Mutating a nanobody against ribosomal silencing factor RsfS

A tryptophan on a β-strand is the landmark of this site on ribosomal silencing factor RsfS from Nitrospirales. The site also offers neighbouring tyrosines on a helix, several aliphatic side chains and a glutamate. The binder is a nanobody (VHH) of 116 residues.

Target sequence: MNPRSKALEAAQAAIETKARDIVIFEVGELTTIADYMVICSAQSHRQVQAVMRHVENRLKNLKTLPQSIEGTEAAVWILMDYGDIMVHIFTNDIREYYGLDSVWGDAPSQVFENEPSTMAAGRTMG

Starting nanobody: QVQLVESGGGLVQPGGRLRLSCAASGFTELILVVQWYRQSPGTERELVAAIRAHNDATDYGDSVKGRFTISRDNAKTTVYLEMNSLKPEDTATYYCSAVLLPKEYWGRGTQVTVSS

Predicted starting complex, target first:
């Protein structure tokens, strides 16, 4: 599965677990660490873990396994390293504190909302 | 990965001043926070100061507020700790750390001794 498809599937898993502020940055022209960064927020450490498990399960069903997962104990910031993509799952306060989105501010990005069929807030642009 | 090298420690009289430097190399553009910690023998390590890379916001431990200042150079590869009005209780090994991803990287430390 190519890197962009992996990032899109991870973002879809995040949508399905009610993560917020889901963004994919295309970082491959800016760094050698990865081709894509997927960044999202969750409301609690439990939801951070739930998003991580769903991302892991969704990609595993597509025969894609992470090289490592960091931060699962405190669950305020989890990094899932797939080599070609990285998935960052934060609590809101920890995302604001570190400002990781600003690191990639010059990269092309795509923003995703919660799943439309179960959530109307924000995406209807009411 | 990042490598950190501290410098600027030494012996100083009470009321004196020192400036510590933390030079970073490697994937420095990925550093999100640089922190100074200190530790005296027999004590737990304590946070002294932090600076956030994305907005240069700073945080200080209560015992050093108003006396210490953390800053970065324009190239963003060196972080400083300006220490003023030094007291004997500031005697410690000072460590620089950097947060890059949810991992912390540490320097070897530099000794600061405040005594008559």
């Amino acid at each position: 599965m190519n890197p962009r498809s992996k990032a899109l599937e991870a973002a879809q898993a995040a949508i399905e677990t009610k993560a917020r502020d889901i963004v994919i940055f295309e970082v491959g022209e800016l760094t050698t660490i990865a081709d894509y960064m997927v960044i999202c927020s969750a409301q609690s450490h439990r939801q951070v873990q739930a998003v991580m498990r769903h991302v892991e399960n969704r990609l595993k069903n597509l025969k894609t396994l992470p090289q490592s997962i960091e931060g699962t104990e405190a669950a305020v910031w989890i990094l899932m390293d797939y080599g070609d993509i990285m998935v960052h799952i934060f609590t809101n306060d920890i995302r604001e504190y570190y400002g990781l989105d600003s690191v990639w501010g010059d990269a092309p990005s795509q923003v995703f909302e919660n799943e439309p069929s179960t959530m109307a807030a924000g995406r209807t642009m009411g | 990965q990042v490598q950190l090298v501290e410098s600027g420690g030494g012996l100083v009289q009470p009321g004196g001043r020192l400036r510590l430097s933390c030079a970073a190399s490697g994937f420095t553009e990925l550093i999100l926070v640089v922190q100074w910690y200190r530790q005296s023998p027999g004590t737990e390590r304590e946070l002294v100061a932090a600076i956030r890379a994305h907005n240069d916001a700073t945080d200080y431990g209560d015992s050093v507020k108003g006396r210490f200042t953390i800053s970065r150079d324009n190239a963003k590869t060196t972080v400083y700790l300006e220490m003023n009005s030094l007291k004997p209780e500031d005697t410690a090994t000072y460590y620089c750390s950097a947060v890059l991803l949810p991992k912390e990287y540490w320097g070897r430390g530099t000794q600061v001794t405040v005594s008559s």

All structures and outcomes here are computed predictions, not assay results. Residues are numbered sequentially along each chain, not by an antibody scheme.

In the starting model, all three of the nanobody's complementarity-determining regions (CDRs) meet RsfS. CDR1 contributes L30, L32 and V33, CDR2 contributes R52 and H54, and CDR3 contributes V99, L101, P102 and K103. Each design below is made from, and compared with, the best design so far, called the template.

Design 1. The predicted verdict on R52F is much weaker binding. In the template, R52 of CDR2 lies against target Y97, whereas the variant cannot be placed on RsfS with confidence. Phenylalanine might seem a natural partner for a tyrosine, but it lacks the reach, flexibility and charge of arginine, any of which may matter here. R52 stays.

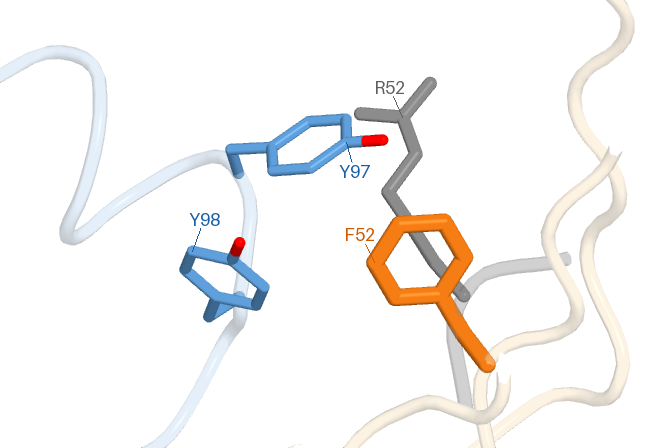
R52F beside target Y97 and Y98, with the old side chain in gray, the new one in orange and the target residues in blue. Only one of the repeated predictions is pictured each time, with dashes for its possible hydrogen bonds; the text goes by what most predictions agree on, which may be fewer bonds.

Design 2. With L101F, predicted affinity falls sharply. L101 in CDR3 rests on target L79, but the phenylalanine finds no steady partner. The change also spreads: binder P102 leaves target W77, and binder L30 exchanges target I33 and W104 for V103. This suggests that the ring fits poorly in the leucine's place and shifts the whole nanobody. The mutation is dropped.

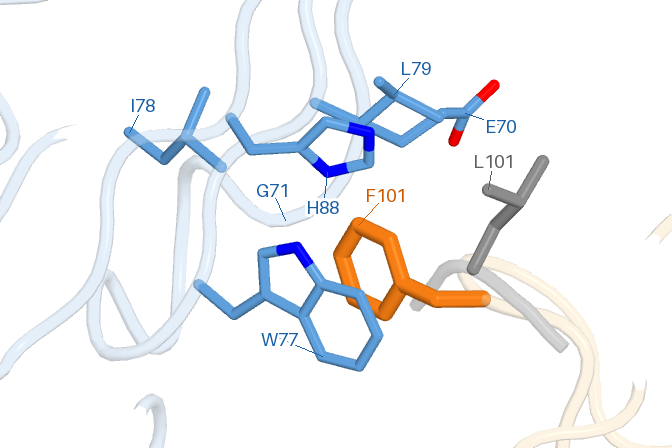
L101F with the surrounding target residues, including E70, W77, L79 and H88.

Design 3. V33W is expected to be highly detrimental to binding. V33 in CDR1 touches both target tyrosines, Y97 and Y98, and with tryptophan there the model gives no reliable complex. A large indole probably needs more room than the tyrosines leave. The template keeps its valine.

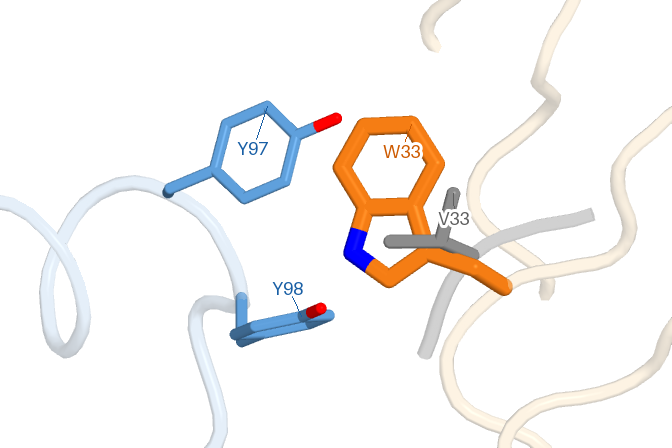
V33W next to target Y97 and Y98.

Design 4. Modelled binding by the L32G variant trails that of the template by a wide margin. L32 in CDR1 sits among target W77, Y98 and L100, spanning the strand and helix parts of the site. Glycine removes that hydrophobic side chain and loosens the backbone, and either effect could explain why no dependable binding mode remains. L32 is retained.

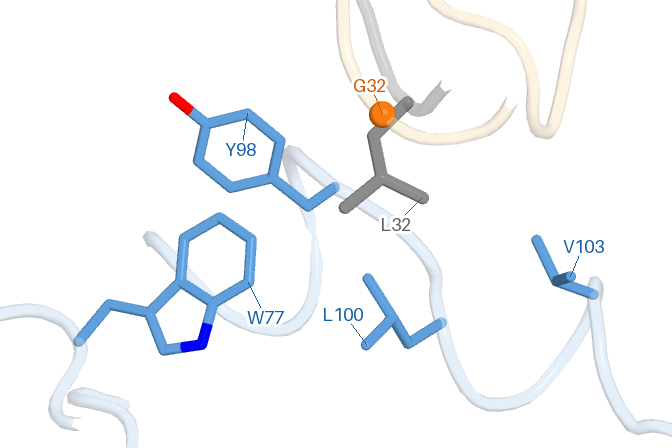
L32G among target W77, Y98, L100 and V103.

Design 5. For D59G, the computed verdict is a large loss of binding. D59 in CDR2 only grazes target Y97, yet the glycine variant has no well-defined position on the target. So faint a contact does not explain the result, although the aspartate might help to hold CDR2 in shape. The template is unchanged.

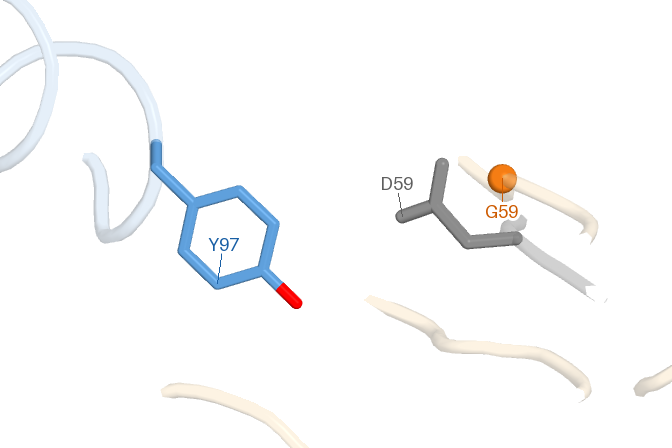
D59G near target Y97.

Design 6. L32N sends predicted affinity far down. Asparagine is close to leucine in size, but it brings a polar amide to the place where binder L32 meets target W77, Y98 and L100. The model no longer settles on a complex. Burying an amide without hydrogen-bond partners is costly, so the position appears to need nonpolar character as well as volume. Leucine stays.

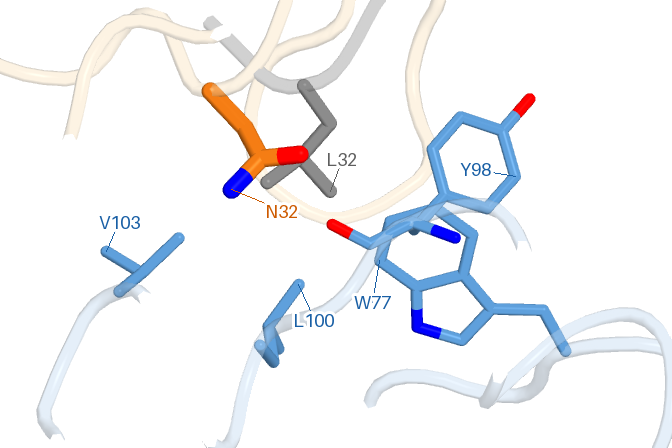
L32N with target W77, Y98, L100 and V103.

Design 7. Relative to the template, V33F is predicted to do severe harm to binding. The packing of binder V33 against target Y97 and Y98 gives way to an uncertain placement of the nanobody. Phenylalanine is smaller than tryptophan but fares similarly, which supports the inference that this position has little room for an aromatic ring. V33 is kept.

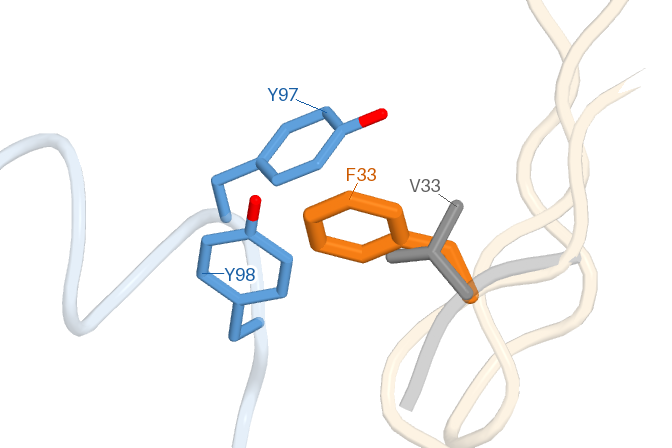
V33F beside target Y97 and Y98, with the variant laid onto the template's pose.

Design 8. Predicted binding by the P102M variant surpasses that of the template. P102 in CDR3 contacts target W77 and L79, and methionine keeps both while extending to target E70 and G71. In exchange, binder V99 loses target W77, and binder K103 loses its packing and salt bridge with target E70. The wider contact may outweigh these losses, or the loop may benefit from shedding proline's backbone constraint. This design becomes the template.

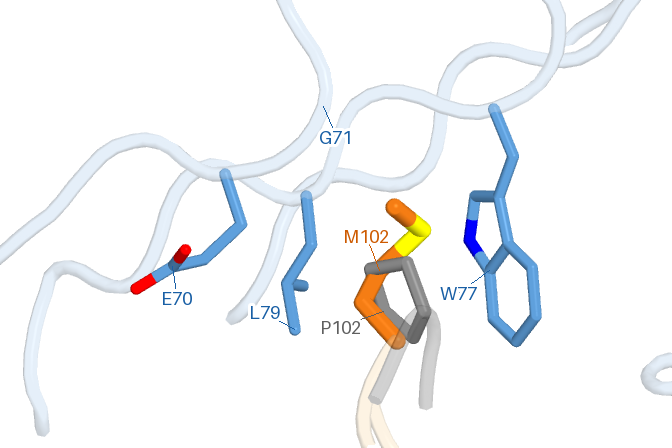
P102M with target E70, G71, W77 and L79.

Design 9. The modelled verdict on H54N is weaker binding. H54 in CDR2 lies against target Y98 and G99, while asparagine reaches only G99. A new contact between binder E29 and target T31 does not make up the difference. The likely cost is the lost packing of the imidazole ring on the tyrosine, and H54 remains.

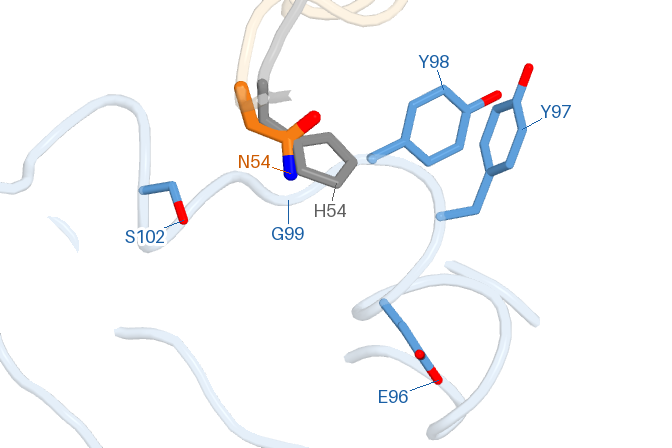
H54N beside target E96, Y97, Y98, G99 and S102.

Design 10. With M102A, predicted affinity rises. Alanine touches only target W77, giving up methionine's contacts with E70, G71 and L79. However, binder V99 returns to target W77, and binder K103 again lies against target E70. A small residue seems to let its CDR3 neighbours settle, and the result suggests that methionine's extra reach is not essential to improving on proline. A102 is carried forward in the new template.

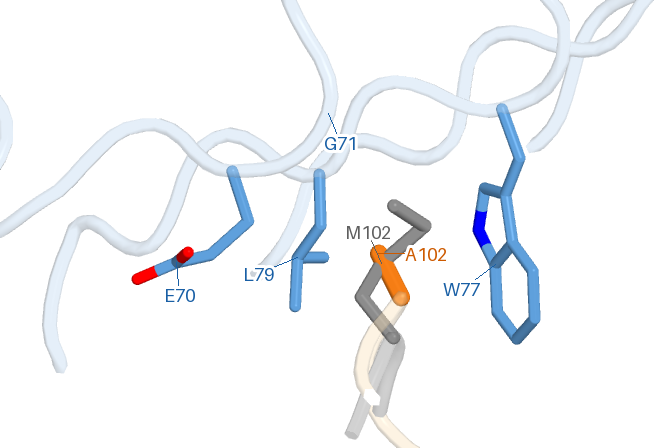
M102A with target E70, G71, W77 and L79.

Design 11. L30F is expected to be strongly detrimental to binding. L30 in CDR1 contacts target I33 and W104, and phenylalanine keeps both and adds target T31. The contacts alone do not account for the loss. A flat, rigid ring may suit this patch less well than a branched chain, since touching more residues does not guarantee a better fit. L30 stays.

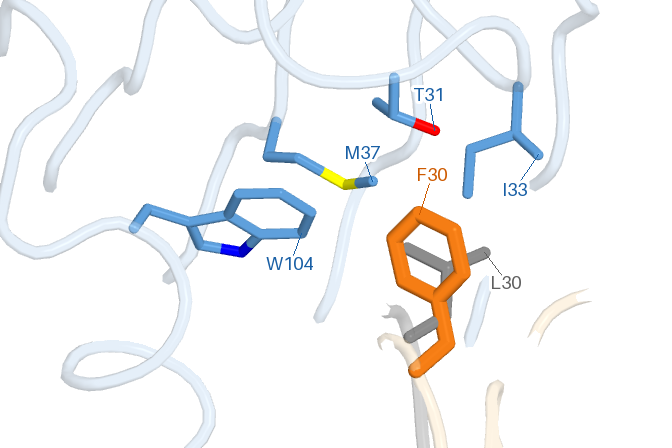
L30F among target T31, I33, M37 and W104.

Design 12. Computed binding by the L100P variant falls far behind that of the template. Binder position 100, in CDR3, only brushes target W77 with either side chain, but in the variant binder K103 parts from target E70. Proline restricts the backbone and removes an amide hydrogen, so the damage plausibly comes through the shape of the loop. The mutation is not kept.

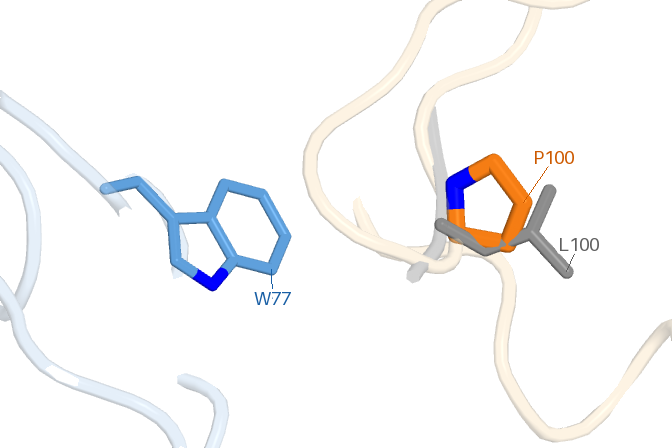
Binder mutation L100P near target W77.

Design 13. For A102F, the predicted verdict is much poorer binding. Where alanine meets only target W77, phenylalanine also reaches E70, G71 and L79, and binder V99 loses W77. CDR1 shifts too: binder F27 and L30 leave target I33, binder E29 takes it up, and L30 gains target V103. Methionine reaches the same residues from position 102 and improves on proline, so the fault may lie in rigid bulk that displaces the nanobody. A102 is retained.

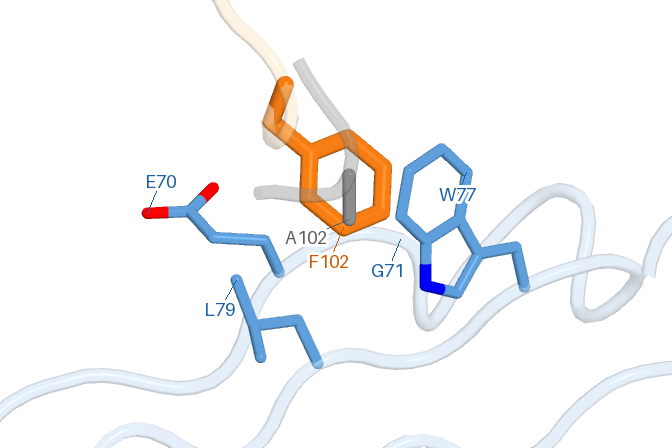
A102F against target E70, G71, W77 and L79.

Design 14. A102W lowers predicted affinity steeply. Tryptophan likewise spreads from target W77 to E70, G71 and L79. Again binder V99 loses target W77, and binder F27 and L30 lose target I33. New contacts of binder L30 with target V103, and of binder L101 with target L100, do not compensate. The repeated pattern suggests that a large ring here unseats CDR1, and the template keeps alanine.

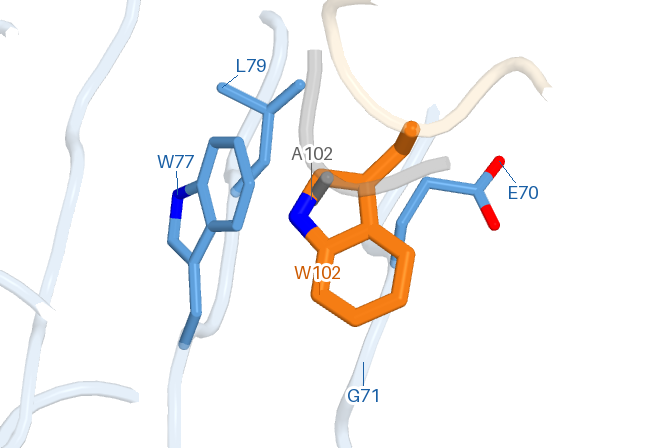
A102W against target E70, G71, W77 and L79.

Design 15. H54F is predicted to be very damaging to binding. In the current template, binder H54 contacts target Y98 and G99 and forms a hydrogen bond to the Y98 backbone. Phenylalanine cannot make that bond, and the variant yields no trustworthy complex. Taken with H54N, this suggests that the position needs both a ring and a well-placed polar group. Histidine supplies both and stays.

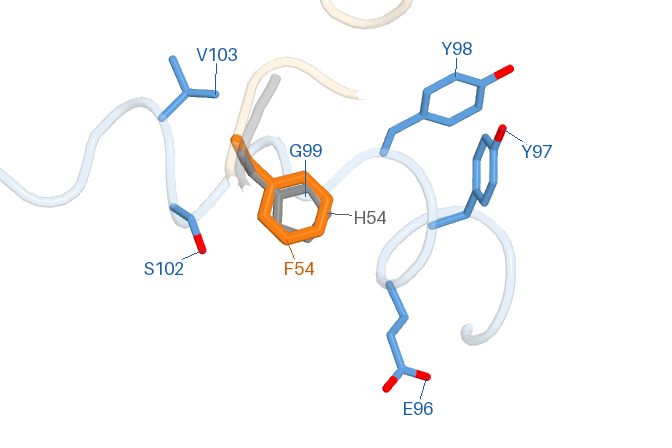
H54F beside the target stretch that includes Y97, Y98, G99 and S102.

Design 16. Predicted binding by the D59P variant lags far behind that of the template. As with glycine, replacing a binder aspartate that scarcely reaches target Y97 leaves the nanobody's placement in doubt, and the contacts offer no explanation. Glycine and proline both have unusual backbone preferences, so these designs cannot separate a need for aspartate from a need for normal backbone geometry. D59 is kept.

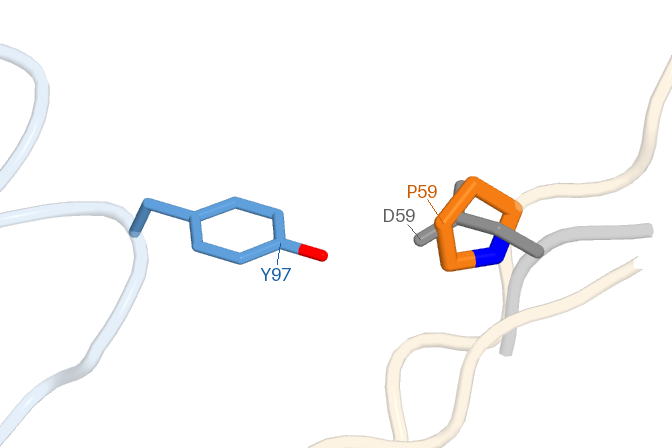
D59P near target Y97.

Design 17. The computed verdict on V33S is that binding holds about steady. Serine at this CDR1 position keeps the valine's contact with target Y98 and loses the one with Y97. Set beside the tryptophan and phenylalanine variants, this suggests that small size matters more here than hydrophobicity. With no clear gain, the template retains V33.

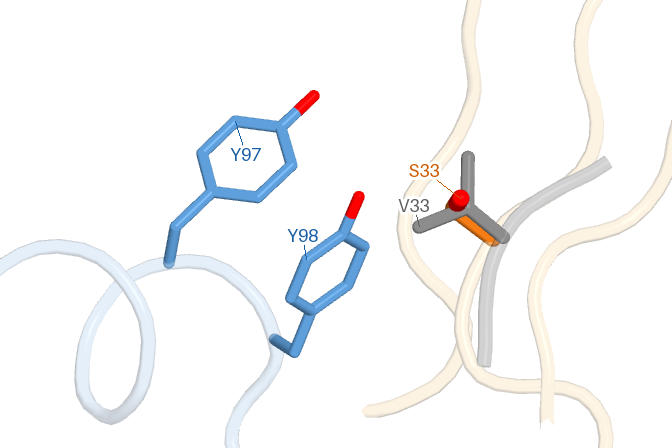
V33S next to target Y97 and Y98.

Design 18. L32R is expected to weaken binding greatly. Arginine brings a long, charged side chain to the place where binder L32 nestles among target W77, Y98 and L100, and no convincing arrangement of the two proteins results. As with glycine and asparagine, the simplest reading is that this hydrophobic cluster needs a nonpolar side chain to fill it. L32 stays.

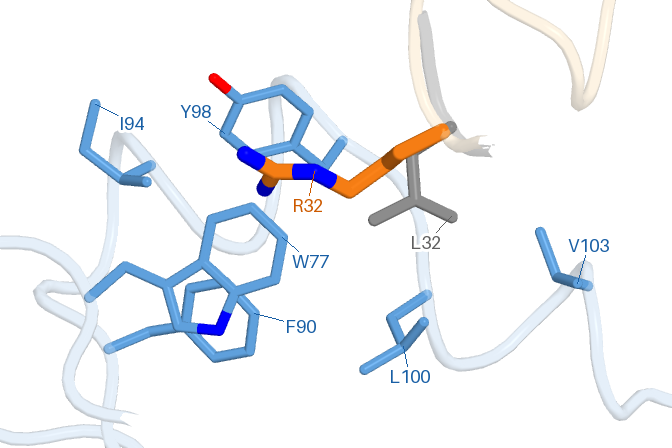
L32R among target W77, F90, I94, Y98, L100 and V103, with the variant laid onto the template's pose.

The best design overall is design 10. It differs from the start only by P102A, reached by way of methionine, and its predicted binding is far better.

Final nanobody: QVQLVESGGGLVQPGGRLRLSCAASGFTELILVVQWYRQSPGTERELVAAIRAHNDATDYGDSVKGRFTISRDNAKTTVYLEMNSLKPEDTATYYCSAVLLAKEYWGRGTQVTVSS

Its interface is modelled with confidence. Alongside the central packing on target W77 and Y98, binder F27 touches target I33, binder E29 forms a hydrogen bond to target T31, and binder K103 makes a salt bridge with target E70.

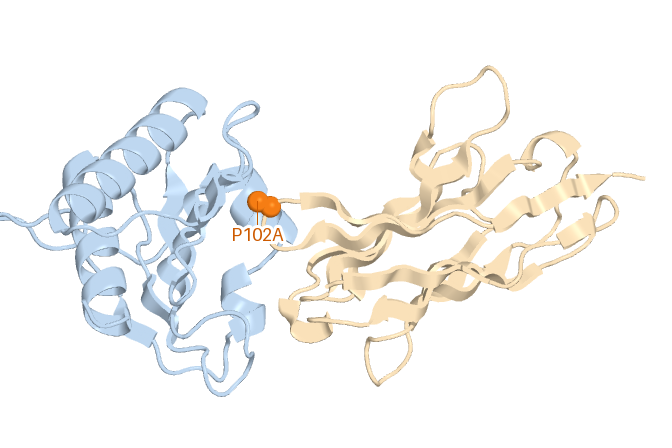
The whole final complex, with RsfS in pale blue, the nanobody in pale orange and the side chain changed by P102A as orange spheres.

The predictions favor a binder that covers this aromatic site with aliphatic side chains of moderate size. Binder L32 fills the space among target W77, Y98 and L100, supported by binder V99 on W77 and Y98. Binder L30 covers target I33 and W104, and binder L101 covers target L79 and M86. In CDR2, the favored residues are arginine at 52, against target Y97, and histidine at 54, which offers target Y98 both packing and a backbone hydrogen bond. Small side chains do best at binder positions 33 (valine or serine) and 102 (alanine), the latter probably leaving room for binder V99 and K103 to reach the target.

The predictions disfavor the large aromatic replacements tried at binder positions 30, 33, 52, 54, 101 and 102, even where they add contacts. They also disfavor glycine or a polar or charged residue at 32, asparagine at 54, glycine or proline at 59, and proline at 100, although these last two binder positions hardly touch RsfS.